Researcher: The target is an NTF2 family protein (nuclear transport factor 2 family) from Brevundimonas, and the binder is an antibody Fv made of a VH and a VL. Here are the sequences, with residues numbered sequentially along each chain.

Target: MIAAALISALTVCEPGAVARTAAEAVDAFMAAYNARDLAAAEAVISPGARIGLGAGLQMTGADLIGNYRTHIFLTEPAYVMRPLQQLAVGDTVAQTEAFTGGPQGTFTGLTVYRVKDGCIVEMSVNT
Starting design, VH and VL: VH: EVQLQQSGAELVRPGALVKLSCKASGFSITEIAIHWVKQRPEQGLEWIGRILASTGKAIYDPKFQGKASITADTSSNTAYLQLSSLTSEDTAVYYCARDLKNFFFDGFSYWGQGTSVTVSS VL: DIQMTQSPASLSVSVGETVTITCRASENLYLLFAWYQQKQGKSPQLLVYAASNLADGVPSRFSGSGSGTQYSLKINSLQSEDFGNYYCQHTASWGTITFGGGTKLEIK

Predicted starting complex, target first:
Amino acid sequence: MIAAALISALTVCEPGAVARTAAEAVDAFMAAYNARDLAAAEAVISPGARIGLGAGLQMTGADLIGNYRTHIFLTEPAYVMRPLQQLAVGDTVAQTEAFTGGPQGTFTGLTVYRVKDGCIVEMSVNT
Amino acid sequence: EVQLQQSGAELVRPGALVKLSCKASGFSITEIAIHWVKQRPEQGLEWIGRILASTGKAIYDPKFQGKASITADTSSNTAYLQLSSLTSEDTAVYYCARDLKNFFFDGFSYWGQGTSVTVSS
Amino acid sequence: DIQMTQSPASLSVSVGETVTITCRASENLYLLFAWYQQKQGKSPQLLVYAASNLADGVPSRFSGSGSGTQYSLKINSLQSEDFGNYYCQHTASWGTITFGGGTKLEIK
């Protein structure tokens, strides 16, 4: 399976494929989201990432990318995620973010990211 | 307390135009989108579209393009659904609804009581 | 366009039974999915959002599940007040919303 499948690395993020710090990975994610660059977002979010959205809501990184592809990146061009303050320690990044321009209102949140070998593997969004 | 109060029943002739209202209380329509949903007698729910009053921007299901026009008046905190070139297929109850305050997911947590529109010669 | 097939179209069941209603989509919905109940003569009410999260005030005998292309609403120990119509909902590409065709749940 491994050798025959394919090809070239998929566009998904694989740990170790890109050398970057945890902060650089989070900054790349912010840039990809706000540029509506789906390939760039896939390159920084692990498909198996655990995404907590508050109130017990959870999804995978693959689900989040699917949401971007089918909804947010196509229909909500004014909905932006603006980083406010960032703290990074090792593989953990805590960042306050403003979410503006969306149909469900304006939110300010604290997101905690865990990054492993250049890929976001956890994201806890608290609004 | 969040409420959506809709205008009263309409009896109209084919080819006419009708404008339905949905007055919000307990929140500002500039905060969150208002959606419109059609339900013909003994039929299911059909999403018409929604408006975000802060931008004045509406989006529609393609099959209501040209039939429906959704607008808002922020000073009266009221959303409107205008239906043009009415036919018997437009005979239905029309609901307005408010979405969840949620970062990603839709869910219409508040609904108006519905406005009955009957298109009759 | 994403096509949604809700099944069954109707059910006739007794109080106390367990029922399952299913929506199947033509492509992955990425948990952008909700369930509604509509009692006769009333507006719809939200039951479940994000595929599995119960809305406020919904009894725990209701549960939503699913991922990908298939989603289900389960009602355990059906009560007489549960009769009515049930609709699934998906937020499709371009931000449009699609409802399933509905399931009429009749008691007895």

How does the starting design sit?

Modeller: Nobody has measured binding here; the poses and the effects of each replacement alike come out of a structure prediction model. In the modelled pose, CDR-H3 of the VH supplies three aromatic side chains: F103 against the target's F99, F104 against its L53 and L64, and F105 against its L53, L57 and M59. VH D106 hydrogen-bonds to the target's Q104. Nearby, VH R50 forms a salt bridge with the target's E76, VH L52 lies on its P103, and the backbone of VH A33 pairs with that of P103. On the other side, VL Y30 rests on the target's G66 and T70 and hydrogen-bonds to R69, VL L31 meets D63, and VL Y49 and N53 both lean on L57.

Researcher: The first candidate joins VH K57E, in CDR-H2, with VL L32I, in CDR-L1. What happens?

Modeller: It scores below the parent sequence, so neither replacement is kept. VH K57 has no steady contact with the target to begin with, and VL L32 only grazes the target's N67 and H71. The model gives neither new side chain a dependable position, so the contacts do not explain the drop, and the pair cannot be separated.

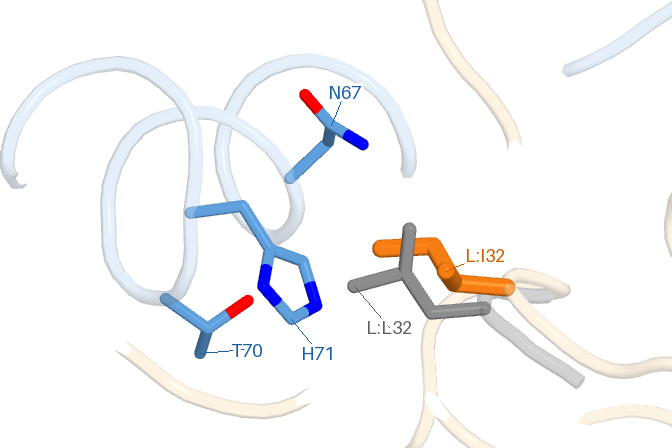
Close-up of VL L32I near the target's N67, T70 and H71, with the old side chain in gray, the new one in orange and the target's residues in blue. Dashes in these pictures mark polar contacts in a single prediction; only those that persist from model to model count as bonds in the text.

Researcher: Next come VH D99N, in CDR-H3, and VL S93M, in CDR-L3, made together.

Modeller: The predicted effect is positive, and D99N+S93M becomes the parent sequence. VH D99 has only slight contact with the target's Q104, whereas N99 hydrogen-bonds to it. VL residue 93 has no steady contact before or after. Elsewhere, VH F103 gains packing on the target's V125 and VL L31 on its L57, while the VH D106 bond to Q104 disappears. Removing a negative charge at VH 99 may help, but the pairing leaves that unproven.

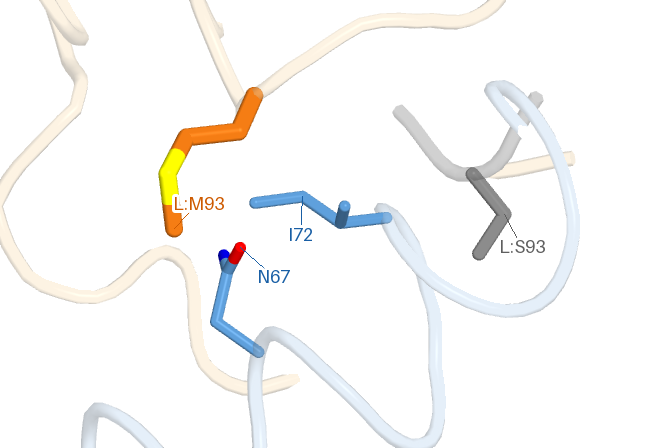
Close-up of VL S93M near the target's N67 and I72, with the old binder laid onto the new pose.

Researcher: What does VH E31D do, in CDR-H1?

Modeller: It is predicted to be tolerated: the candidate scores level with the parent sequence, which stays as it is. E31 brushes the target's Q104, G105 and T106, and D31 brushes only Q104 and G105. Both side chains are acidic and both sit at the margin, which probably explains why so little changes.

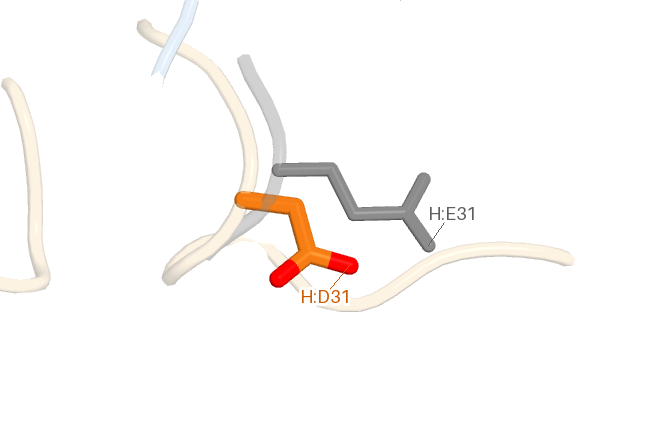
Close-up of VH E31D, with no target residue close enough to be drawn.

Researcher: And VH N99E, at the CDR-H3 position that now carries asparagine?

Modeller: This one scores below the parent sequence, and N99 stays. The hydrogen bond from N99 to the target's Q104 is lost, and E99 finds no steady partner. The VH R50 salt bridge with the target's E76 also goes, as do the backbone hydrogen bond from VH N102 to Q104 and the packing of VL L31 on L57. VL Y30 gains packing on T70. Since this is a single replacement, the result belongs to it, and the likely reason is that a negative charge suits this spot poorly.

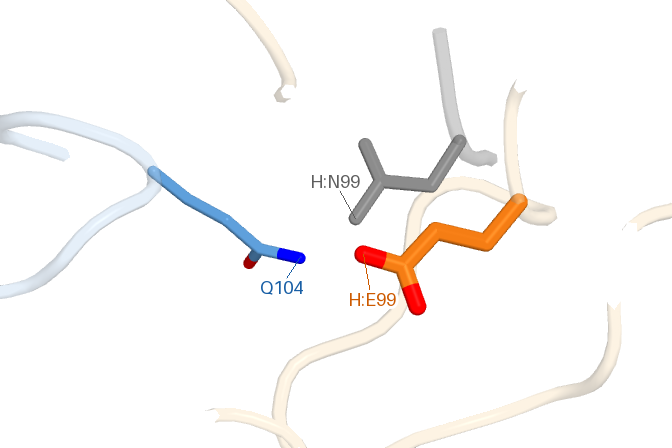
Close-up of VH N99E near the target's Q104.

Researcher: Take two neighbours in CDR-L3 together: VL W94H and VL G95Y.

Modeller: The pair is predicted to be strongly damaging, and the parent sequence keeps W94 and G95. W94 packs on the target's I72, E76, Y79 and P103, and its backbone hydrogen-bonds to T75. G95 makes only light contact with T75 and E76. The model places neither new side chain reliably. Losing the broad tryptophan surface is a plausible cause, but adding bulk at the glycine could matter as much.

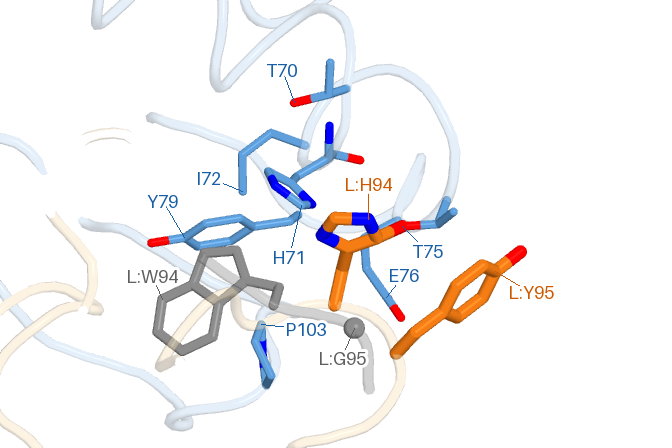
Close-up of VL W94H and G95Y near the target's T70, H71, I72, T75, E76, Y79 and P103.

Researcher: What about VH R50V, in CDR-H2?

Modeller: The predicted effect is negative, and large; R50 remains. In the parent sequence, R50 forms a salt bridge with the target's E76 and packs on P103. Valine has no charge with which to answer E76, which is the probable reason for the fall, although V50 itself has no trustworthy placement.

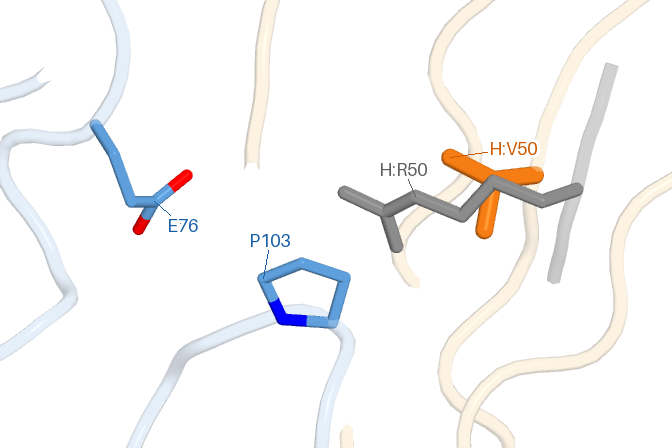
Close-up of VH R50V near the target's E76 and P103.

Researcher: Now two arginines at once: VH I32R in CDR-H1 and VL Y30R in CDR-L1.

Modeller: The candidate scores far below the parent sequence, so both residues revert. VH I32 packs on the target's Q104, and VL Y30 on its D63, G66 and N67. Neither arginine settles into a position that can be read. Exchanging an aliphatic and an aromatic side chain for charged ones may cost packing, but the share owed to each is unknown.

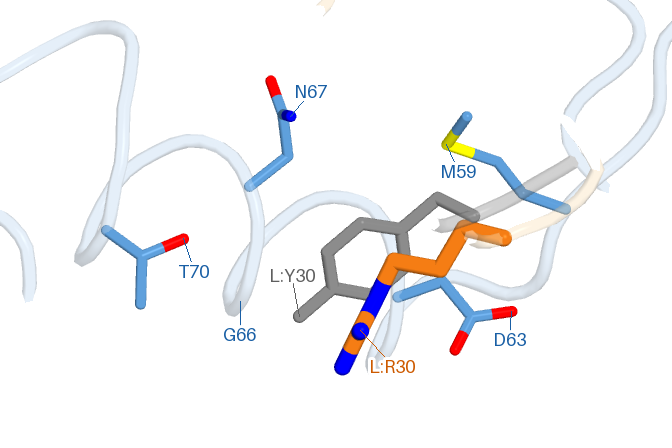
Close-up of VL Y30R near the target's M59, D63, G66, N67 and T70.

Researcher: A triple candidate follows: VH A33M in CDR-H1, with VL Y30K and VL L32I in CDR-L1.

Modeller: Together they are predicted to be heavily damaging, and none is carried forward. VH A33 pairs backbone to backbone with the target's P103 and also packs on it; VL Y30 covers D63, G66 and N67; VL L32 touches L57. All three new side chains are placed too uncertainly to interpret. One possible factor is that lysine lacks the aromatic ring of Y30, but three simultaneous changes prevent any firm assignment.

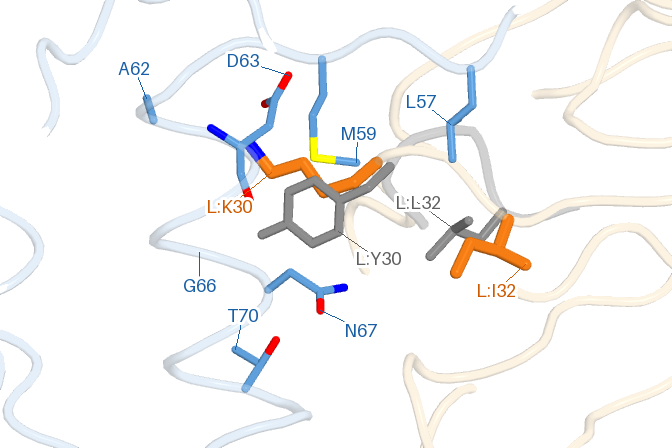
Close-up of VL Y30K and L32I near the target's L57, M59, A62, D63, G66, N67 and T70, with the variant laid onto the earlier design's pose.

Researcher: How does VH E31L, in CDR-H1, fare alongside VH F104R, in CDR-H3?

Modeller: Far below the parent sequence, which is unchanged. E31 makes only glancing contact with the target's Q104, G105 and T106, while F104 packs on its L53 and L57. The new residues have no reliable pose. Losing an aromatic ring beside two leucines is the likelier problem, yet this candidate alone cannot clear E31L.

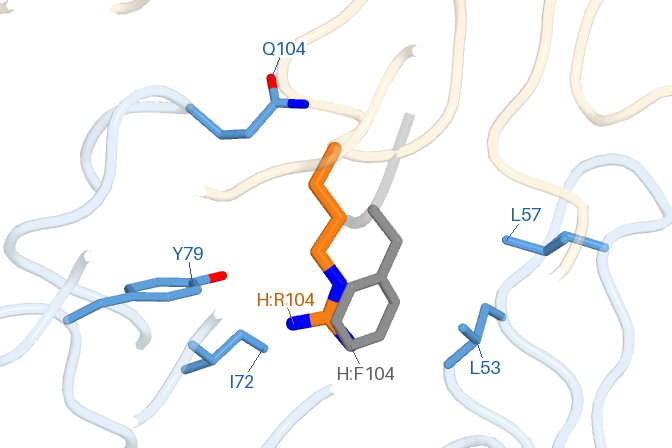
Close-up of VH F104R near the target's L53, L57, I72, Y79 and Q104, with the variant laid onto the earlier design's pose.

Researcher: Next, VH D106T in CDR-H3 is joined with VL W94R in CDR-L3.

Modeller: This candidate scores above the parent sequence, and both replacements are carried forward. The whole pose shifts. W94 gives up its packing on the target's I72, E76, Y79 and P103 and its backbone bond to T75; R94 packs on H71 instead. VH D106 had slight contact with Q104, and T106 has none that is steady. The VH A33 pairing with P103 and the VH R50 salt bridge with E76 vanish. VH F103 leaves V125, packs on Y33 and M81, and makes a backbone hydrogen bond to Y79. That better-buried aromatic ring may pay for the losses, but the gain belongs to the pair.

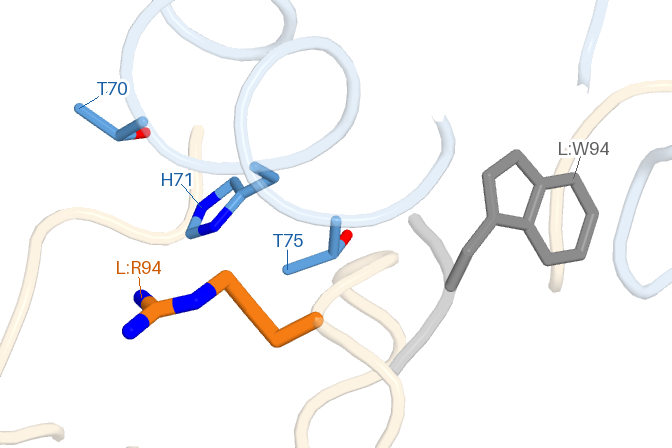
Close-up of VL W94R near the target's T70, H71 and T75, with the old binder laid onto the new pose.

Researcher: Consider VL L31V in CDR-L1 with VL Y49E, a framework position.

Modeller: The predicted effect is strongly negative, so L31 and Y49 stay. V31 packs on the target's D63, which L31 only skims along with Q58 and M59. The Y49 side chain hydrogen-bonds to the backbone of A55 and packs there; E49 merely skims L57. VH F103 loses its packing on Y33 and Y79, and VH N102 trades a backbone bond to Q104 for a hydrogen bond to T127. VH F105 gains I72. Losing the hold on A55 may contribute, though the two replacements are not separated.

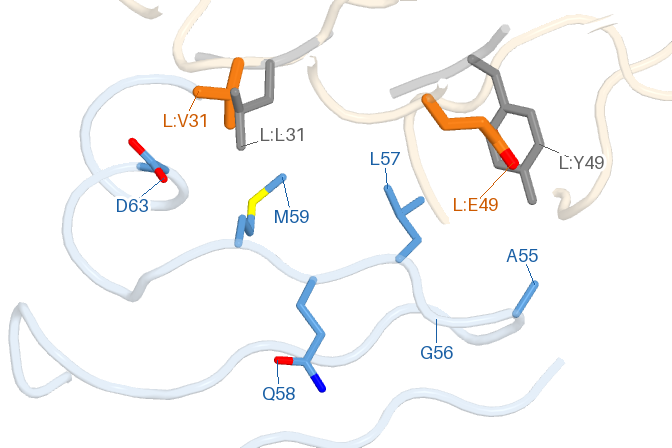
Close-up of VL Y49E and L31V near the target's A55, G56, L57, Q58, M59 and D63.

Researcher: What does VH F104Q do on its own, in CDR-H3?

Modeller: It is predicted to be damaging, and F104 is retained. F104 packs on the target's L53 and L57. The glutamine instead packs on the target's Y79 and Q104 and hydrogen-bonds to Y79, while the backbone bond to the target's Q104 survives. VH F103 loses Y33 and its backbone bond to Y79, gaining only A55. VH N102 swaps its backbone bond to Q104 for packing on T127, and VH L52 picks up G105. A polar side chain probably replaces the phenylalanine poorly beside leucines, even with a new hydrogen bond.

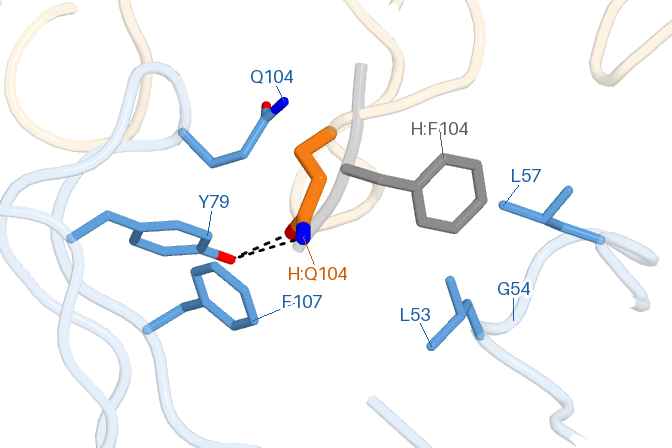
Close-up of VH F104Q near the target's L53, G54, L57, Y79, Q104 and F107.

Researcher: And VH N99G, in CDR-H3?

Modeller: It scores above the parent sequence, and G99 is carried forward. By this stage N99 only grazes the target's Q104, and G99 touches nothing steadily. The VL Y30 side chain gains a hydrogen bond to the backbone of G66 and packing on H71, but loses T70. VL L32 gains M59, while VL Y49 loses its bond to the backbone of A55. These mixed changes do not clearly explain the improvement.

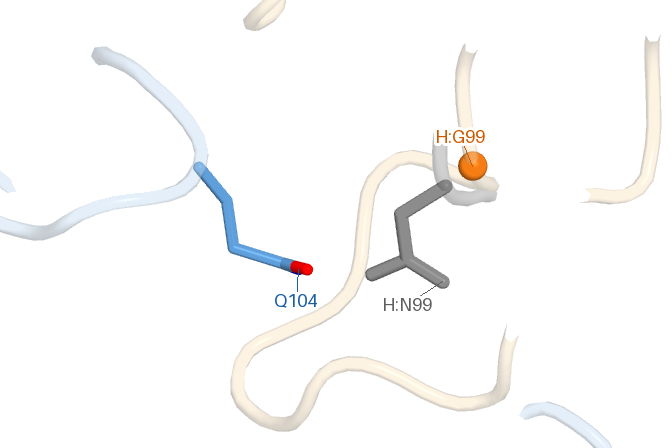
Close-up of VH N99G near the target's Q104.

Researcher: Three replacements together: VH E31L in CDR-H1, VL Y49R in the framework and VL N53H in CDR-L2.

Modeller: The trio is predicted to be advantageous, and all three enter the parent sequence. VH L31 keeps the light contacts of E31 and adds a slight one to the target's F107. VL R49 packs on A55 as Y49 does, and its side chain also hydrogen-bonds to the A55 backbone. VL H53 still packs on G56 but drops the side-chain bond of N53 to that residue's backbone. VH F105 loses its backbone bond to Q104. The new R49 bond may help, but no single replacement earns the credit.

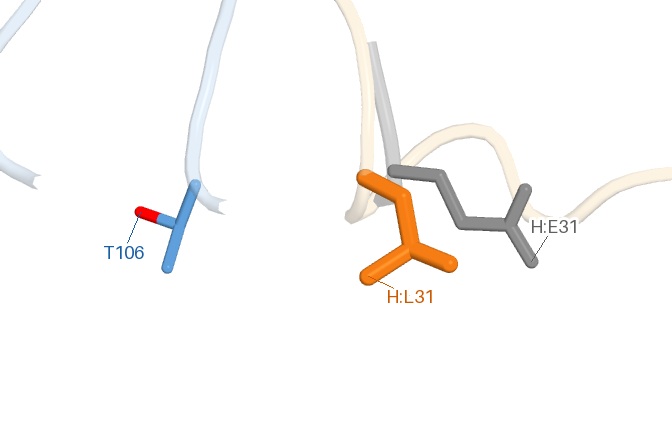
Close-up of VH E31L near the target's T106.

Researcher: How about VH I32T in CDR-H1 with VL A50Q in CDR-L2?

Modeller: This candidate scores below the parent sequence, and I32 and A50 remain. VH T32 makes slightly wider but still faint contact around Q104. VL Q50 exchanges packing on the target's L57 for a side-chain hydrogen bond to the backbone of L53. VH H35 gains P103, and the VH R50 salt bridge with E76 returns. Against that, VH A33 loses its backbone pairing with Q104, and VH N102 loses its side-chain bond to the L53 backbone and its packing on G54. Both replacements are more polar than what they replace, which may be part of the cost.

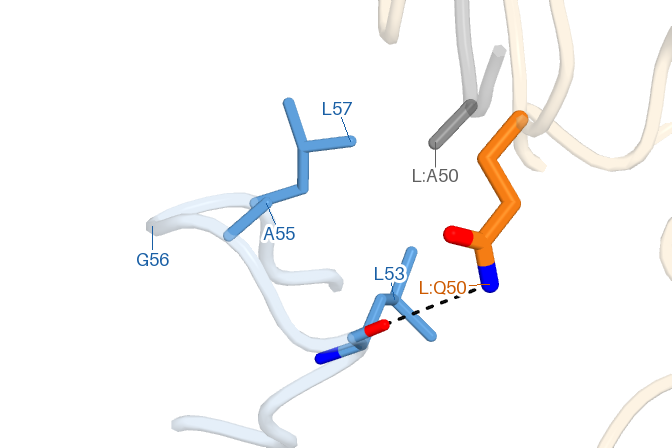
Close-up of VL A50Q near the target's L53, A55, G56 and L57.

Researcher: What if VH F104 in CDR-H3 becomes leucine, F104L?

Modeller: The predicted effect is negative, and large, so F104 stays. In the parent sequence it packs on the target's L53, L57, M59, L64, N67 and I72; L104 packs only on Y79. VH K101 loses its backbone bond to T127, and VH N102 loses its contacts with L53 and G54, finding F107 and T127 instead. VH F103 gains G54. Leucine is hydrophobic too, so the likely shortfall is the size and aromatic character of phenylalanine.

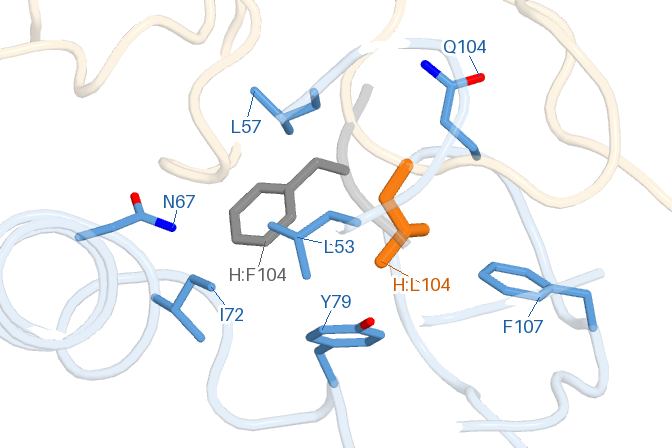
Close-up of VH F104L near the target's L53, L57, N67, I72, Y79, Q104 and F107.

Researcher: Which design stands at the end, and how does it compare with the start?

Modeller: The best is the parent sequence left after F104L, and it scores far above the starting design. Relative to the start it carries VH E31L+D99G+D106T and VL Y49R+N53H+S93M+W94R.

Final design, VH and VL: VH: EVQLQQSGAELVRPGALVKLSCKASGFSITLIAIHWVKQRPEQGLEWIGRILASTGKAIYDPKFQGKASITADTSSNTAYLQLSSLTSEDTAVYYCARGLKNFFFTGFSYWGQGTSVTVSS VL: DIQMTQSPASLSVSVGETVTITCRASENLYLLFAWYQQKQGKSPQLLVRAASHLADGVPSRFSGSGSGTQYSLKINSLQSEDFGNYYCQHTAMRGTITFGGGTKLEIK

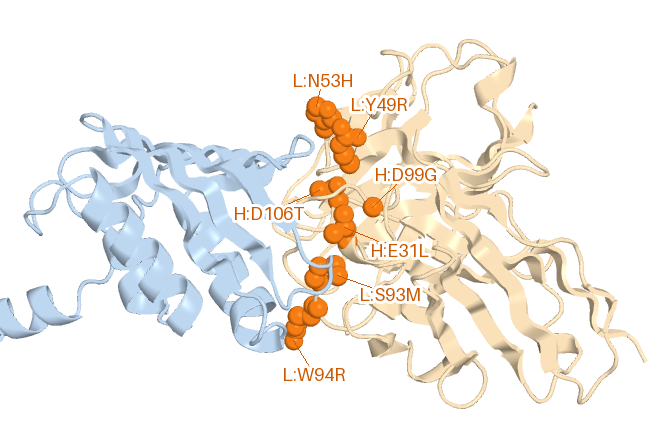
The whole final complex, with the target in pale blue, the binder in pale orange and the side chains that differ from the start as orange spheres.

Researcher: So what does this target want from a binder?

Modeller: The predictions favor aromatic side chains at the tip of CDR-H3. VH F104 is the clearest case: glutamine and leucine each fail there alone, and arginine fails in a pair. It fills a pocket lined by the target's L53, L57, M59, L64 and I72. VH F103 sits beside it among Y33, I72, Y79, M81 and F99, though no candidate replaces it.

At VH 99, the predictions favor a small, uncharged residue. Glutamate scores below asparagine and glycine above it, so a direct contact is not essential there.

On the VL, Y30 spans M59, D63, G66, N67 and H71. Arginine and lysine there both appear in failing candidates, always with other replacements, so keeping the aromatic ring is sensible but not proven. Position 49 seems to want a side chain that holds A55: arginine does so in a successful trio, glutamate does not in a failing pair. Position 94 accepts arginine against H71 alongside VH D106T, while histidine fails alongside G95Y.

Avoid polar replacements at VH I32 and VL A50, with the caution that neither is tested alone. Treat VH R50 carefully as well: valine is damaging in an early pose, yet the best design no longer shows the salt bridge with E76. A single attractive contact is a weaker guide than a well-packed aromatic core.